Side-chain replacements in a minibinder for Cas2

The target is the CRISPR-associated endoribonuclease Cas2 from the TACK group of archaea. The site is mostly a surface of beta strands, bearing both hydrophobic and polar side chains.

Target sequence: MQYILVYDVSEDDVRNKLRRLLEDYGAKRIQYSAFTAELEEPQLMEIMQKAERLLRGVNGSLIAIPVCSKDESKRISIGRRMEETTVF

Starting minibinder, 90 residues: SSFDERILRVIDRLLADIAEAINDPEILAEDADEFEEFLDELEAILREIAREDPELAPEAQALLRRLRELQARIRAFRRREAAKKAKASH

Predicted structure:
């Protein structure tokens, strides 16, 4: 499934670690804090778990927004799936 | 509503960043396809929020108007580039 991954983190060290984390899973950078990635659910969960550890104790967030590349899935699932995506 | 509100704030920031980036004609010439594809994805998200959440619909529609302006700027750039090719090949 296609995801848009966006982080908002002031701490440079944590931001760089999040960027490297996303790149390690094959995410493509669109702009400064925004990436796209084709991920399976286990891979997304690994990313969110690792991001949770990186964000512990700092003021910041990572949000994953599911965007299906298939027209029917894209139309139906976006709203409720977004609420189920882990955000720190 | 709080998750959808956070998504709208994220999209607001992304649209501002894209608007700034495409002011640079070199960036636009290199990345027009990627920006257009990304804007299409954001449009689907905003349409869904506008349809499903009446309290957030006005904000989602305001963002849709801004998004469509960016799409129009990219399409105008592409038309101008296509016209240059047509004249060069006469």
């Amino acid at each position: 499934m296609q995801y848009i991954l966006v982080y908002d983190v002031s701490e440079d060290d944590v931001r760089n670690k999040l960027r490297r984390l996303l790149e390690d899973y094959g995410a493509k950078r669109i702009q400064y804090s925004a990436f796209t990635a084709e991920l399976e659910e286990p891979q997304l969960m690994e990313i969110m778990q690792k991001a949770e550890r990186l964000l512990r104790g700092v003021n910041g967030s990572l949000i994953a927004i599911p965007v299906c590349s298939k027209d029917e899935s894209k139309r139906i699932s976006i709203g409720r799936r977004m609420e189920e995506t882990t955000v720190f | 509503s709080s998750f959808d509100e956070r998504i709208l704030r994220v999209i607001d920031r992304l649209l501002a960043d894209i608007a700034e980036a495409i002011n640079d004609p070199e960036i636009l010439a290199e990345d027009a396809d990627e920006f257009e594809e990304f804007l299409d994805e954001l449009e689907a998200i905003l349409r869904e929020i506008a349809r499903e959440d009446p309290e957030l619909a006005p904000e989602a529609q305001a963002l849709l108007r801004r998004l469509r302006e960016l799409q129009a700027r990219i399409r105008a750039f592409r038309r101008r580039e296509a016209a240059k090719k047509a004249k060069a090949s006469h």

Every structure and binding outcome here is computed, not measured. Each round alters the template, meaning the best design so far. Residues belong to the binder unless marked as the target's.

1. Is the variant with A to P at position 44 predicted to be the better binder? No, it is predicted to be worse. A44, in helix 2, has no lasting target contact, and the variant cannot be placed reliably. Proline probably disturbs the helix that presents E41 and I45 to the target.

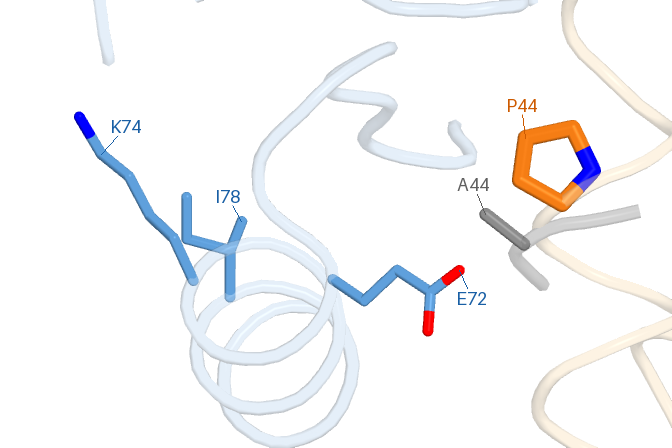
A to P at position 44 with target E72, K74 and I78, showing the old side chain in gray, the new in orange and target residues in blue. Dashes in these pictures mark polar contacts in a single prediction; a bond that most other predictions lack is treated as absent in the text.

2. Do D to N at position 4 and I to Y at position 7 sacrifice binding strength? Yes, predicted strength falls. In helix 1, D4 has no regular target partner, while I7 rests on target I65. The variant's placement is uncertain. Tyrosine may be too bulky here, but either replacement could be responsible.

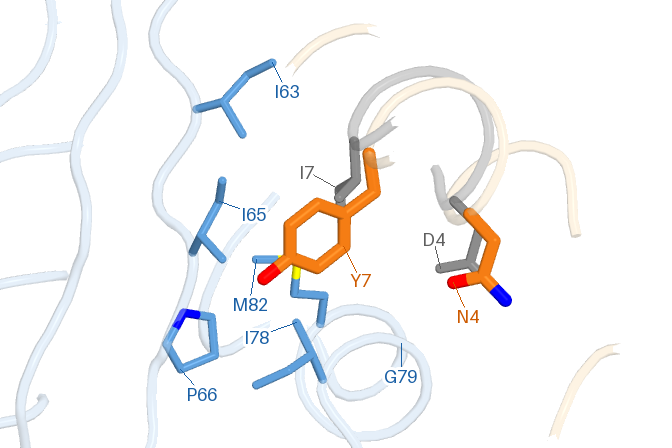
D to N at position 4 and I to Y at position 7, with target I63, I65 and M82.

3. After I to T at position 45, does binding go down? Yes, it is predicted to drop. I45 in helix 2 lies against target I65, and threonine yields no dependable arrangement. A smaller, more polar side chain likely covers this hydrophobic spot poorly.

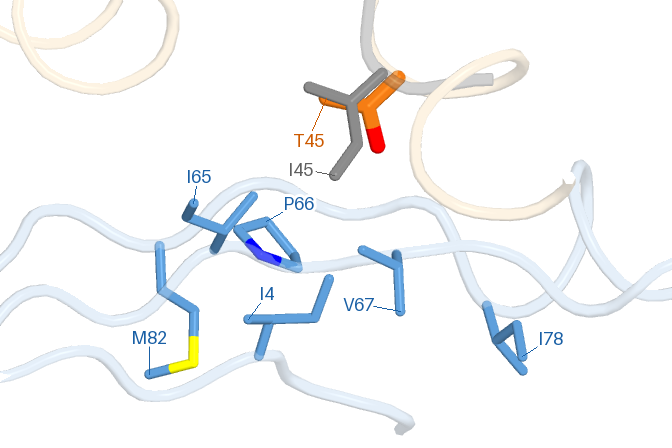
I to T at position 45, with target I4, I65 and V67.

4. Does I to V at position 7 make the design bind less or more avidly than the template? More avidly, by prediction, so it becomes the template. Both side chains meet target I65. Valine, one carbon smaller, may fit more easily, though the unchanged contact does not explain the gain.

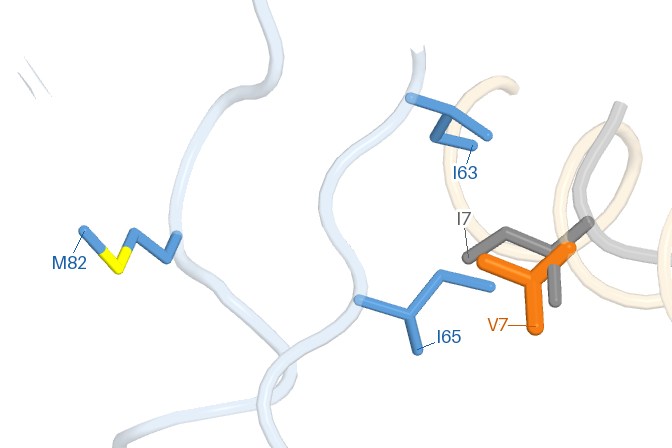
I to V at position 7, with target I63, I65 and M82.

5. True or false: F to Y at position 3 changes binding very little? False; modelled binding improves, and the replacement is kept. The ring in helix 1 still leans on target I63, and tyrosine adds a hydrogen bond to the backbone of target A64. Its hydroxyl plausibly anchors the ring. R13 also gains a hydrogen bond to target S33.

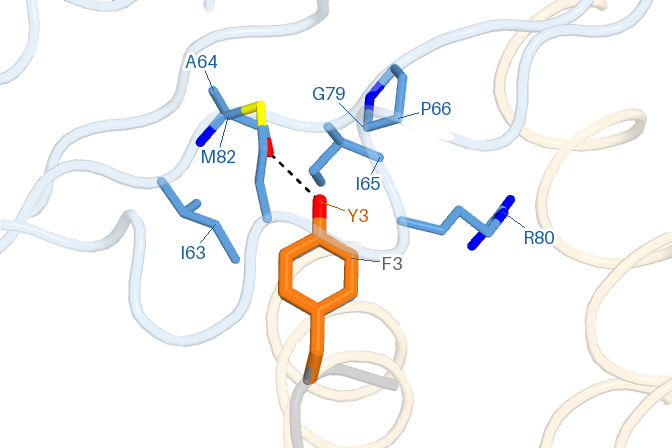
F to Y at position 3, with target I63, A64 and I65.

6. With R to L at position 13, does the binder hold on as well as before? No, it is expected to hold far less well. R13 in helix 1 forms a salt bridge with target D8 and hydrogen bonds to target S33 and the target Y7 backbone. Leucine's side chain can make none of these, which likely explains the decline. R6 also loses its hydrogen bond to target S61.

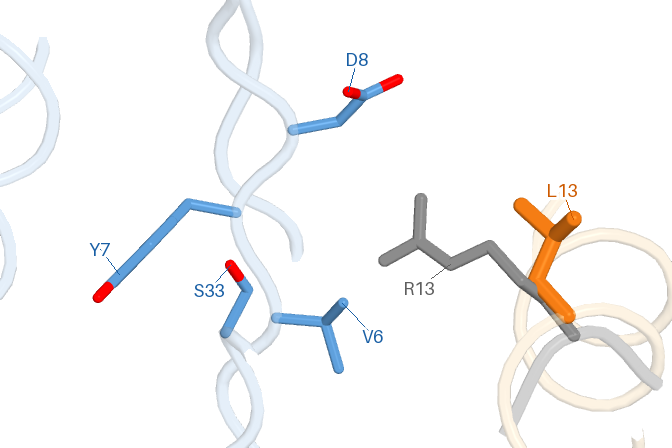
R to L at position 13, with target Y7, D8 and S33.

7. Do L to M at position 14 and E to S at position 52 give a better predicted binder? No, a far worse one. L14 in helix 1 sits against target V6, whereas E52 in helix 2 makes no consistent contact. No convincing complex emerges. Flexible methionine may fit less snugly, but the two effects cannot be separated.

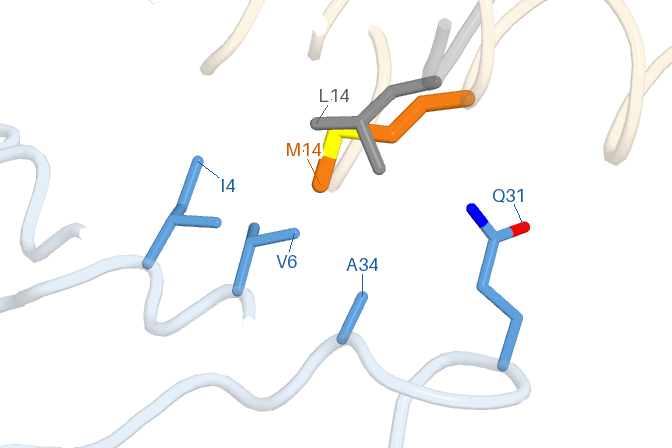
L to M at position 14, with target I4, V6 and Q31.

8. Does I to L at position 45 cost binding strength? Yes, the predicted cost is large. Leucine keeps the contact with target I65 and adds target R75, while F35 meets target Q31. Target E72 gains a salt bridge with R51 but also sits near the binder's like-charged E48. Different branching may shift helix 2 unfavorably despite the added contacts.

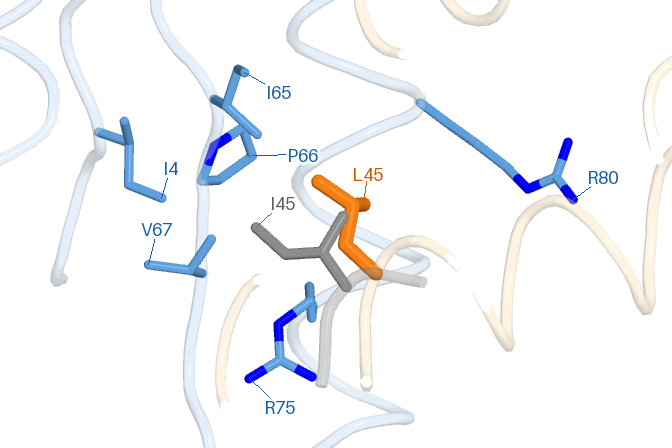
I to L at position 45, with target I65, V67 and R75.

9. Does binding fall after D to K at position 31? No, computed binding rises, and K31 joins the template. The aspartate in helix 2 has no stable target contact, and lysine only grazes target I30. The charge reversal may matter, but the contacts leave the gain unexplained.

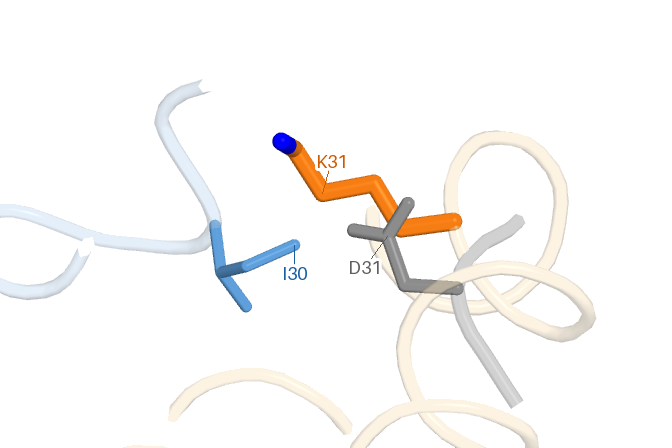
D to K at position 31, with target I30.

10. Is binding less or more avid with R to Y at position 13? Less avid, the prediction says. Arginine's salt bridge to target D8 and hydrogen bond to the target Y7 backbone disappear, and tyrosine finds no lasting partner. Target Q31 gains contact with F35 but loses a hydrogen bond to the binder's L14 backbone. As with leucine, the missing positive charge probably matters.

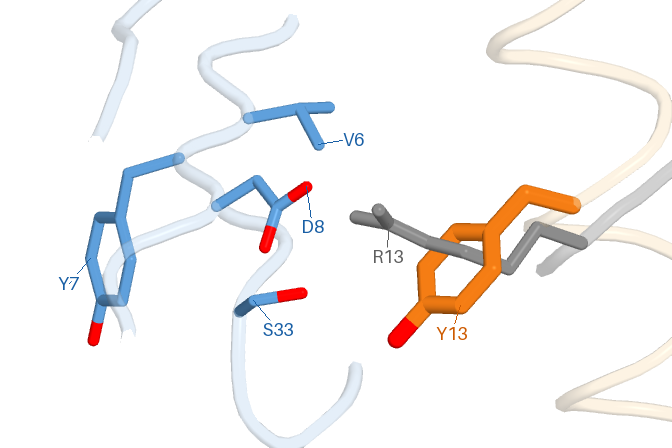
R to Y at position 13, with target Y7, D8 and S33.

11. True or false: D to L at position 17 with E to D at position 48 makes little difference? False; predicted binding deteriorates sharply. D17 in helix 1 just brushes target Q31, as E48 in helix 2 does target C68. The variant has no trustworthy placement, and such faint contacts do not account for that.

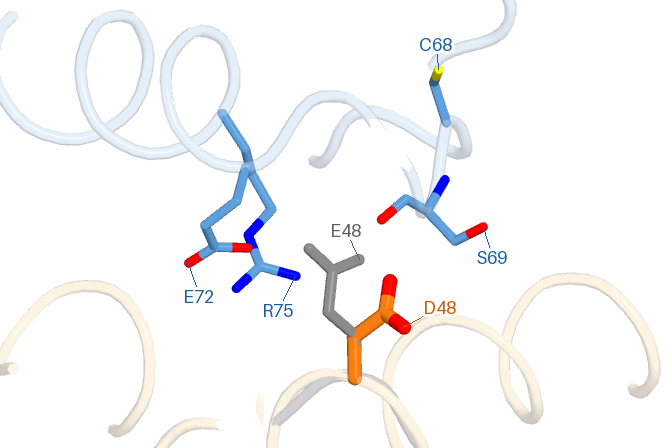
E to D at position 48, with the variant overlaid on the earlier pose beside target C68, E72 and R75.

12. With S to H at position 2, does the binder keep its grip? No, its modelled grip is much weaker. S2 has no persistent target contact, and the variant's position on the target is unclear. Serine often stabilizes the start of a helix and may do so in helix 1, but the contacts offer no explanation.

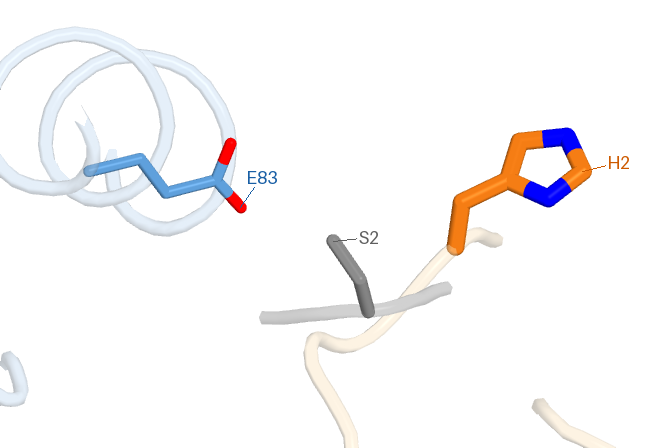
S to H at position 2, with the variant overlaid on the earlier pose beside target E83.

13. Is Y to V at position 3 predicted to give the better binder? No, a far worse one. Valine touches target E83 but gives up target I63 and the hydrogen bond to target A64, probably for lack of reach and a hydroxyl. R6 now meets target F88 and V10 meets target I63, while the L14 backbone loses its bond to target Q31.

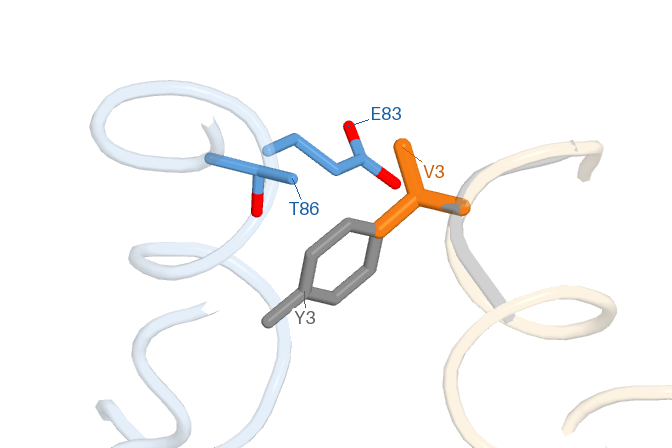
Y to V at position 3, with the old binder overlaid on the new pose beside target E83 and T86.

14. Do S to T at position 2 and V to L at position 10 sacrifice strength? Yes, predicted strength drops steeply. In helix 1, S2 lacks a regular target partner and V10 nestles against target V6. The variant settles into no reliable complex. Leucine may crowd the interface, although position 2 has already been sensitive on its own.

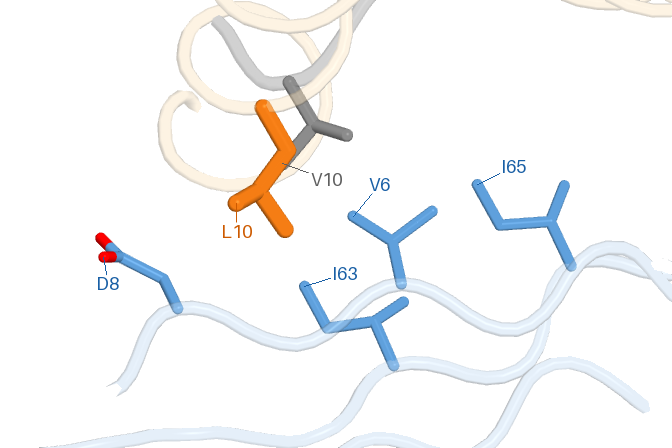
V to L at position 10, with target V6, I63 and I65.

15. After V to L at position 7 and I to S at position 18, does binding go down? Yes, computed binding declines. In helix 1, leucine retains the contact with target I65, and serine turns a glancing contact with target Q31 into a hydrogen bond. However, Y3 loses both target I63 and A64, and F38 trades target T36 for target Q31. The larger leucine may displace Y3, though neither replacement is tested alone.

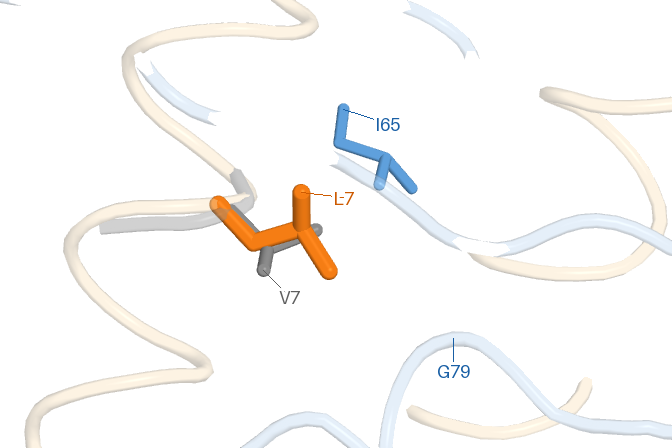
V to L at position 7, with the old binder overlaid on the new pose beside target I65 and G79.

16. With I to L at position 18 and E to D at position 34, is binding less or more avid? It is predicted to be more avid, and both are kept. L18 rests against target Q31, which isoleucine only skims. In helix 2, D34 forms a salt bridge with target K28, whereas glutamate merely brushes target R29 and I30. I45 gains target V67, and the L14 backbone loses its bond to target Q31. Either replacement, or both, may supply the benefit.

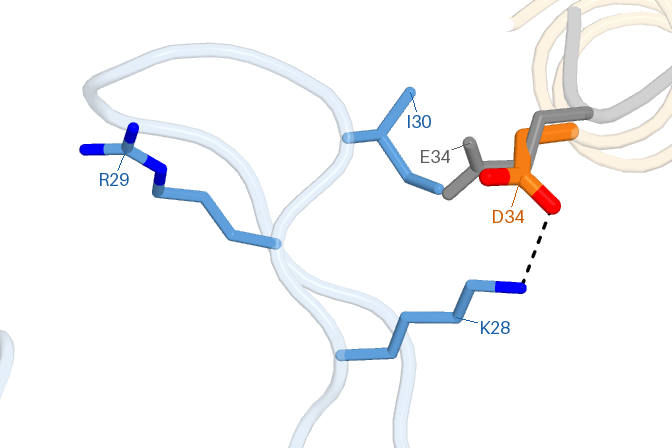
E to D at position 34, with target K28, R29 and I30.

The design from round 16 is the best overall. It carries Y3, V7, L18, K31 and D34, and is predicted to bind far better than the start, with a confidently modelled interface.

Final sequence: SSYDERVLRVIDRLLADLAEAINDPEILAEKADDFEEFLDELEAILREIAREDPELAPEAQALLRRLRELQARIRAFRRREAAKKAKASH

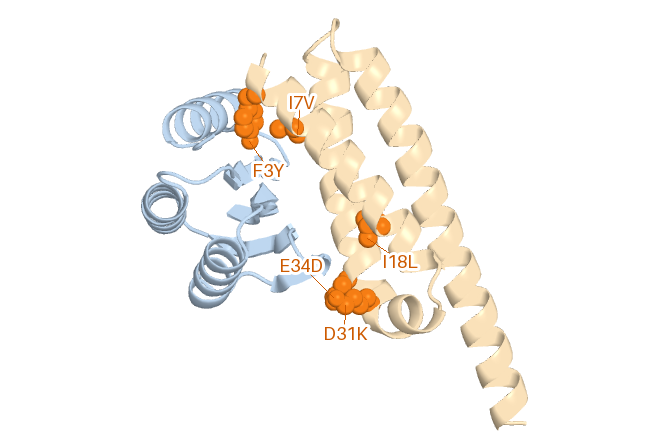
The final complex, with the target pale blue, the binder pale orange and side chains that differ from the start as orange spheres.

The predictions favor two helices laying closely fitted hydrophobic side chains across the target's strands. In helix 1, a small V7 meets target I65, while V10 and L14 cover target V6. In helix 2, F35 and F38 cover target I30, L42 meets target I4, and a beta-branched I45 spans target I65 and V67.

Around this core, they favor polar anchors: tyrosine at position 3 for the target A64 backbone, and arginine at position 13 near target D8 and S33, though only its S33 bond appears in the final model. R6 and E41 form hydrogen bonds to target S61 and Q2, respectively. Lysine is favored at position 31, as is the pair L18 and D34, facing target Q31 and K28.

The predictions argue against proline at position 44, histidine at 2, valine at 3, leucine or tyrosine at 13, and threonine or leucine at 45. Larger side chains at positions 7 and 10 also look risky, although that evidence comes mostly from paired replacements.